Engineer: The target is the bacterial ribosomal silencing factor RsfS: MCTALRASSDKKALDIVVLDLREVATFTDYFMITSGTNQRQVQAIADEVVEQLKKEGTRAARVEGYKTAEWILVDYGDFVVHVFEEKARRFYDLERLWRDAARVPLPTDLADESESSLRRRQS

The starting design is an 85-residue minibinder: SPEELSEEEVEEMVEEMVEMVKEEMPDLSEEEIKELREILEAMGKEPDLHHVLLKLKEEMEEGEARFAYRKIIYSYPGAIALKRR

How does it sit?

Analyst: It binds through its third and fourth helices. On helix 3, H51, V52 and K55 cover target F91 and Y92. On helix 4, K71, S75 and Y76 gather around target W71, while F67, R70 and Y74 face the charged target residues R62 and E64. All structures and effects on binding here come from computation rather than experiment.

Engineer: What does the first trial, S75F, do?

Analyst: Binder S75 rests against target W71 and L94 and makes a backbone hydrogen bond to W98. With phenylalanine, predicted binding is weaker. No reliable pose emerges, but the ring may be too large for the space. The starting design remains the template, the best design so far, on which each trial builds.

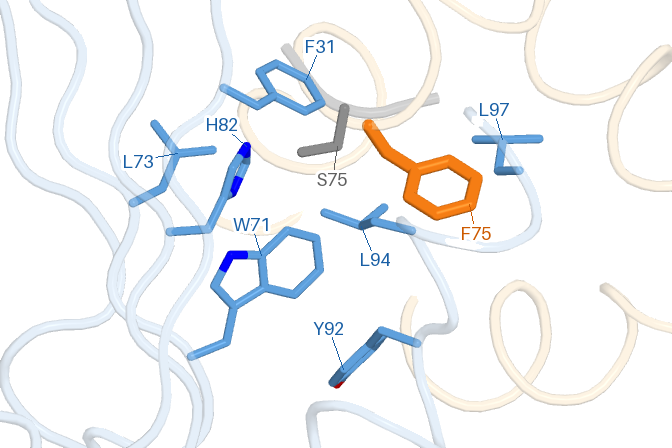
S75F laid onto the earlier pose, with the old side chain gray, the new one orange and target residues, including W71 and L94, blue. Only one of the repeated predictions is pictured each time, with dashes for its possible hydrogen bonds; the text follows the consensus of the predictions, so the two can differ.

Engineer: And K71F, one helical turn away?

Analyst: Binder K71 lies against target W71. This variant is predicted to bind far worse, and its placement is uncertain. A rigid ring may be unable to follow the path of lysine's flexible chain along the tryptophan.

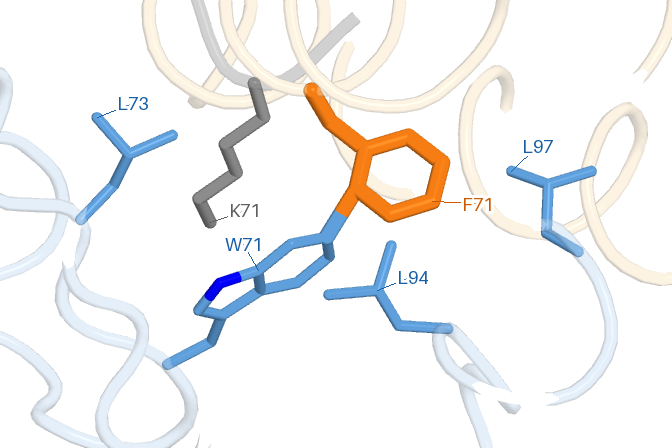
K71F with target W71, L73, L94 and L97.

Engineer: What about K55P/A68R/P77G?

Analyst: Binder K55 touches target F91 and Y92, binder P77 meets target F27, and A68 on helix 4 has no lasting contact. Computed binding goes down sharply, leaving no dependable pose. Proline could disrupt helix 3 and glycine could loosen helix 4, though the three effects cannot be separated.

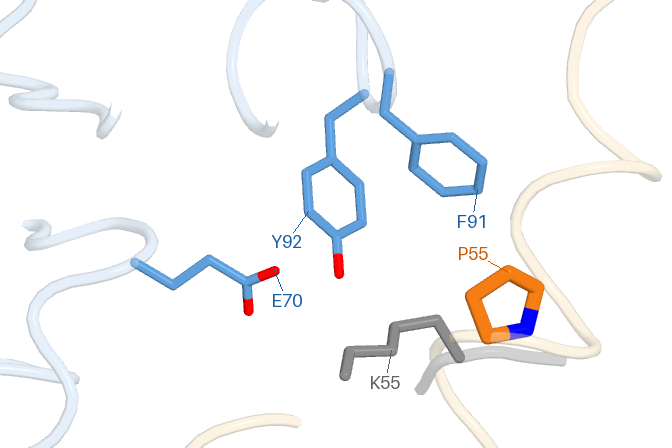
K55P with target E70, F91 and Y92.

Engineer: How does D48E/S75R/L82F fare?

Analyst: D48 on helix 3 grazes target R96, binder S75 sits by target W71 and L94, and L82 on helix 4 touches target L97. Predicted binding is much weaker, and the new contacts cannot be read with confidence. Crowding by arginine would fit the S75F result, but the other replacements may contribute.

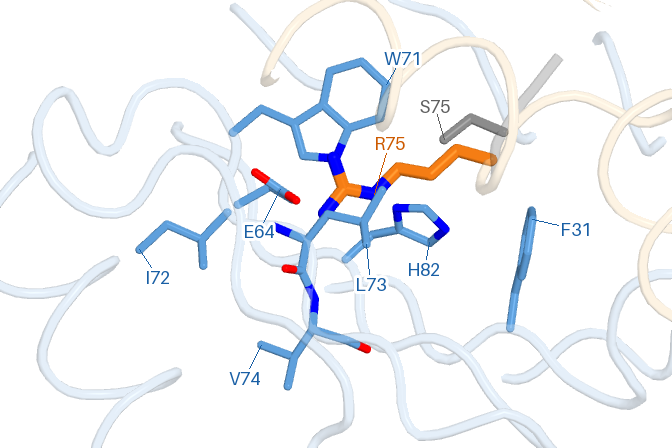
S75R laid onto the earlier pose, near target F31, E64, W71 and L73.

Engineer: What happens with K71L?

Analyst: This again replaces the lysine lying on target W71, and the design is predicted to bind far worse, with no settled pose. Since both an aromatic and an aliphatic replacement lose, hydrophobicity alone seems insufficient. Lysine's reach or its charged tip probably matters.

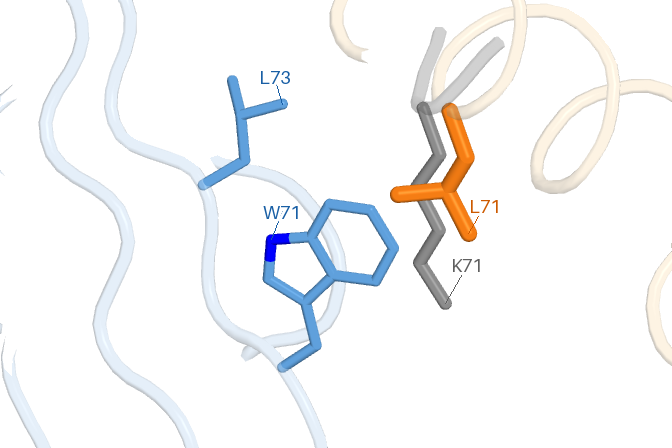
K71L with target W71 and L73.

Engineer: And K34E/P77D?

Analyst: K34 on helix 2 makes no consistent target contact, while binder P77 leans on target F27. Computed binding goes up, and this becomes the template. Binder D77 still touches F27 and E34 still has no regular partner, so the contacts do not explain the gain or show which replacement supplies it.

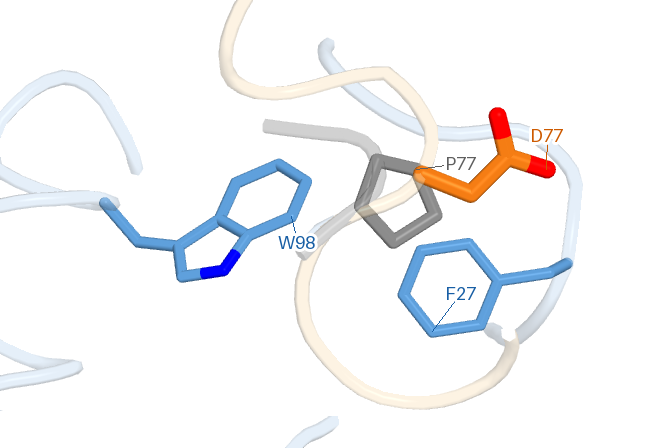
P77D with target F27 and W98.

Engineer: What does F67L/Y76A do to that template?

Analyst: Binder F67 covers target E64 and G65, and binder Y76 lies against target L94 and L97. Predicted binding is far weaker, with no trustworthy pose. Alanine would leave the two target leucines largely uncovered, a plausible cause, although Y76A is not tested alone.

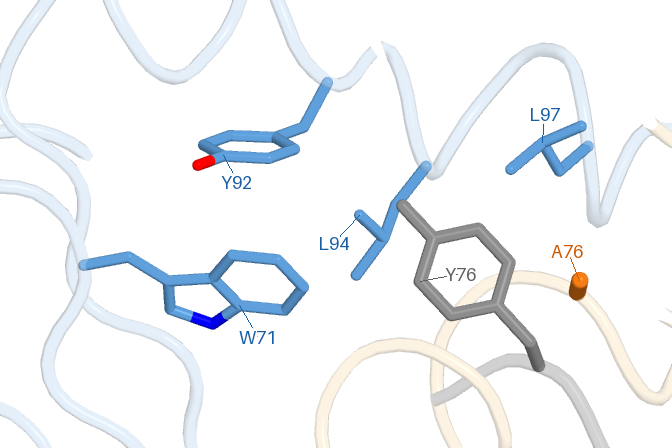
Y76A with target W71, Y92, L94 and L97.

Engineer: What about A81K, toward the end of helix 4?

Analyst: Binder A81 has no stable contact with the target. The variant is predicted to bind worse. The new lysine only brushes target T26, and binder K71 gains a hydrogen bond to target Y92. Neither change accounts for the loss.

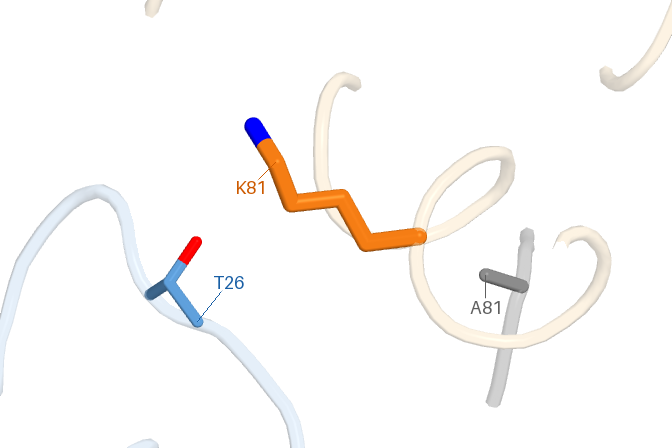
A81K near target T26, with the old binder laid onto the new pose.

Engineer: How about D48Q/K55Y/K71T?

Analyst: In this template, binder D48 forms a salt bridge with target R96, while the two lysines lie on target F91, Y92 and W71. Computed binding goes down steeply, and the pose is unresolved. Losing K71 could be enough, judging from its single replacements, and neutral glutamine also cannot keep the salt bridge.

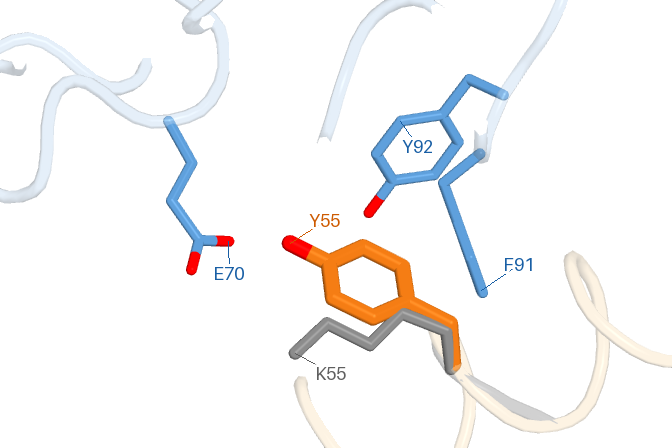
K55Y laid onto the earlier pose, with target E70, F91 and Y92.

Engineer: What does S75M give?

Analyst: The serine is still tucked against target W71 and L94, with its backbone bonded to W98. Predicted binding is weaker with methionine, which touches target W71 and L97 but lacks that bond. Binder K71 and Y74 gain hydrogen bonds to target Y92 and D75, respectively. However, binder H51 loses its bond to the target F91 backbone, binder K55 leaves target Y92, and binder Y74 stops packing against target R62. A larger side chain here seems to shift both helices, consistent with the phenylalanine and arginine variants also losing.

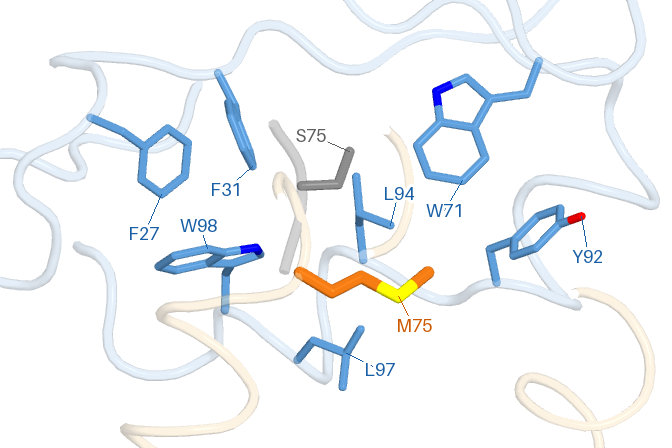
S75M among target residues including W71, L94, L97 and W98.

Engineer: And L56F on helix 3?

Analyst: Binder L56 has no persistent target contact. Computed binding is essentially unchanged, so the template stays. The phenylalanine does reach target W71 and Y92, but added contact need not bring a net gain.

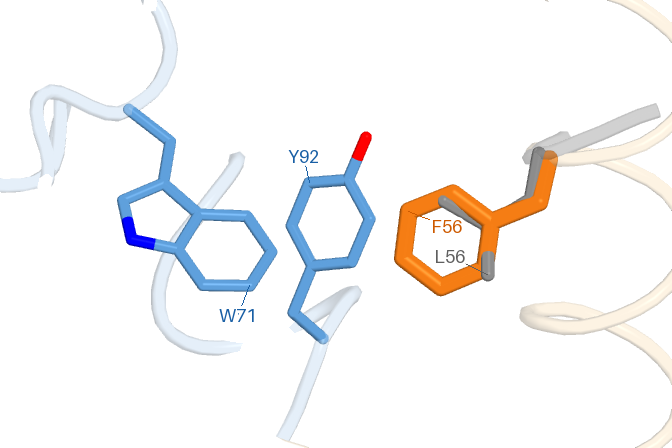
L56F with target W71 and Y92.

Engineer: What happens with F67S/Y76K?

Analyst: These replace the binder ring over target E64 and G65 and the one against L94 and L97. The design is predicted to bind much worse and cannot be placed reliably. A charge beside two leucines is likely to be costly, though the serine may share responsibility.

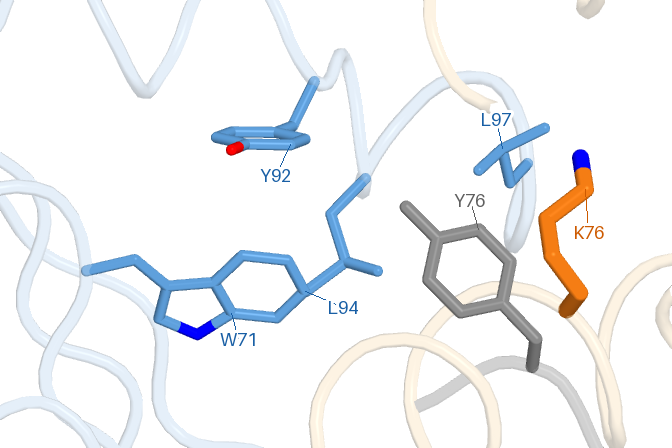
Y76K with target W71, Y92, L94 and L97.

Engineer: And L49M/F67L?

Analyst: L49 on helix 3 skims target L97, and binder F67 sits over target E64 and G65. Computed binding goes down. Binder L67 keeps both partners, while M49 makes no regular contact, so the cause is unclear. The loss is smaller than with F67L/Y76A, which suggests that removing Y76 does real harm in that pair.

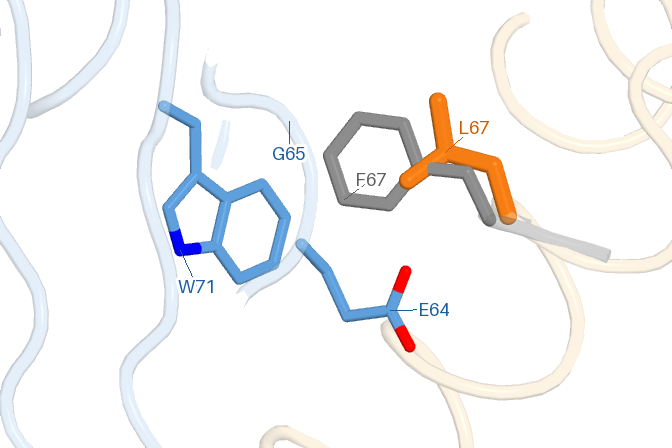
F67L with target E64, G65 and W71.

Engineer: What does Y74V do?

Analyst: Y74 on helix 4 hydrogen-bonds to target R62 and lies across target R62, L73 and D75. With valine, predicted binding is stronger, and the replacement joins the template. V74 gives up the hydrogen bond and nestles against target L73 and V80, while binder D77 gains contact with target W98. A compact nonpolar side chain probably fits this hydrophobic part of the target's sheet more closely.

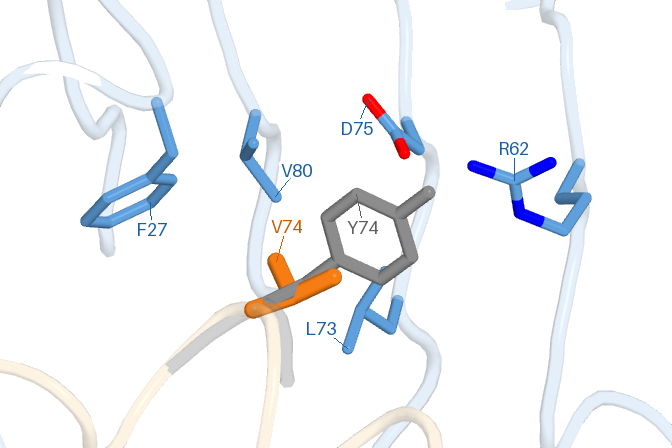
Y74V with target F27, R62, L73, D75 and V80.

Engineer: From there, what about K55Q/F67K/Y76D?

Analyst: Binder K55 contacts target F91 and Y92, and binder F67 contacts target E64 and G65. Binder Y76 touches target W71, L94 and L97 and hydrogen-bonds to the Y92 backbone. Predicted binding is far weaker, with no credible pose. Aspartate would bring charge to a hydrophobic patch and lacks tyrosine's reach. That fits the other losses involving Y76, though each also changes binder position 67.

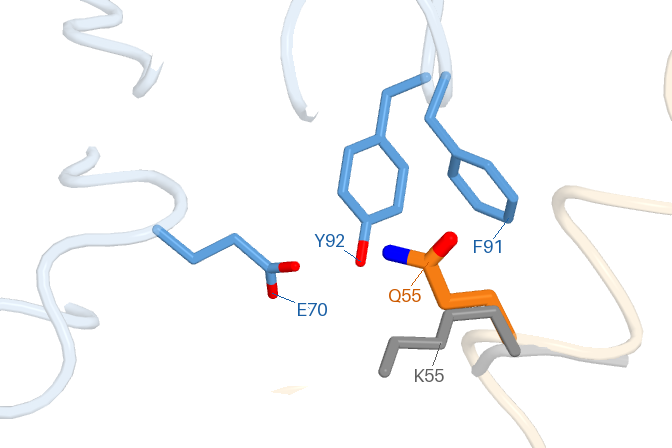
K55Q laid onto the earlier pose, with target E70, F91 and Y92.

Engineer: How does L56F/E59D/F67S fare?

Analyst: Binder L56 has no steady partner. E59 on helix 3 hydrogen-bonds to target Y92 but sits near the like charge of target E70, and binder F67 covers target E64 and G65. The variant is predicted to bind better, and all three replacements enter the template.

Now binder F56 meets target W71, D59 only grazes target Y92, and S67 hydrogen-bonds to target E64. Binder K71 also gains packing against target E64 and L73 and a hydrogen bond to the W71 backbone. Serine may suit the acidic neighbor and make room for the lysine, while the shorter aspartate may ease repulsion. L56F alone is neutral on the previous template, but its role in this combination is unknown.

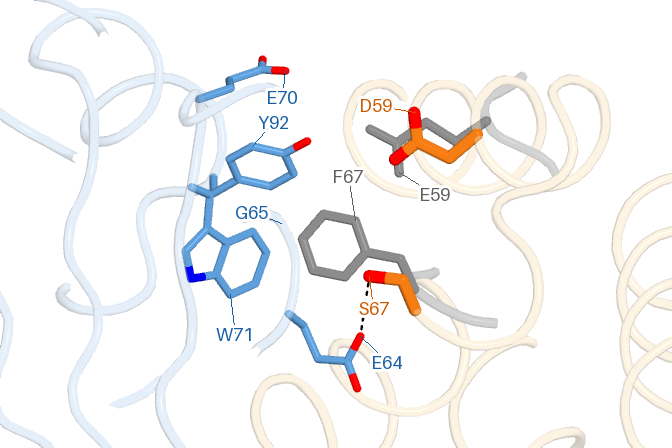
F67S/E59D with target E64, G65, E70, W71 and Y92.

Engineer: And G78A?

Analyst: G78 on helix 4 makes only glancing contact with target L97 and W98. Predicted binding stays about level, so the replacement is not kept. Alanine rests against both residues, but one methyl group apparently adds too little to matter.

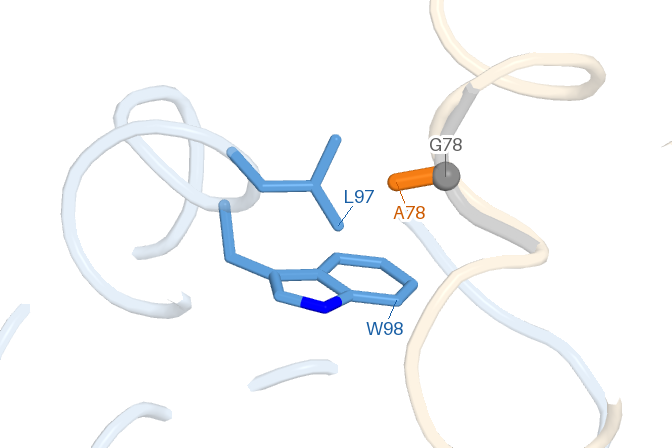
G78A with target L97 and W98.

Engineer: Which design is best overall?

Analyst: The one carrying K34E/L56F/E59D/F67S/Y74V/P77D. It is predicted to bind far better than the starting design, with a confidently modelled interface. Its sequence is: SPEELSEEEVEEMVEEMVEMVKEEMPDLSEEEIEELREILEAMGKEPDLHHVLLKFKEDMEEGEARSAYRKIIVSYDGAIALKRR

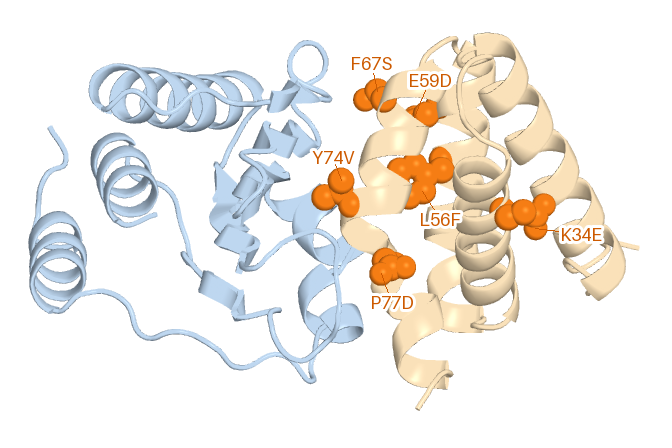
The whole final complex, with the target pale blue, the binder pale orange and side chains that differ from the start as orange spheres.

Engineer: What does this target want from a binder?

Analyst: The predictions favor a close fit around target W71 and its hydrophobic neighbors. On binder helix 4, that means a long, flexible lysine at 71, a small serine at 75, and probably a tyrosine at 76 to cover target L94 and L97 and bond to the Y92 backbone. A compact valine at binder position 74 suits target L73 and V80.

On helix 3, the best model keeps H51, V52 and K55 against target F91 and Y92, and pairs binder D48 with target R96, though none of these is tested alone. Binder F56, D59 and S67 are favored as a group, as are E34 and D77.

The predictions argue against bulk at binder position 75, hydrophobic substitutes for K71 and lysine at 81. Less directly, they also discourage small or charged residues at 76 and proline within helix 3.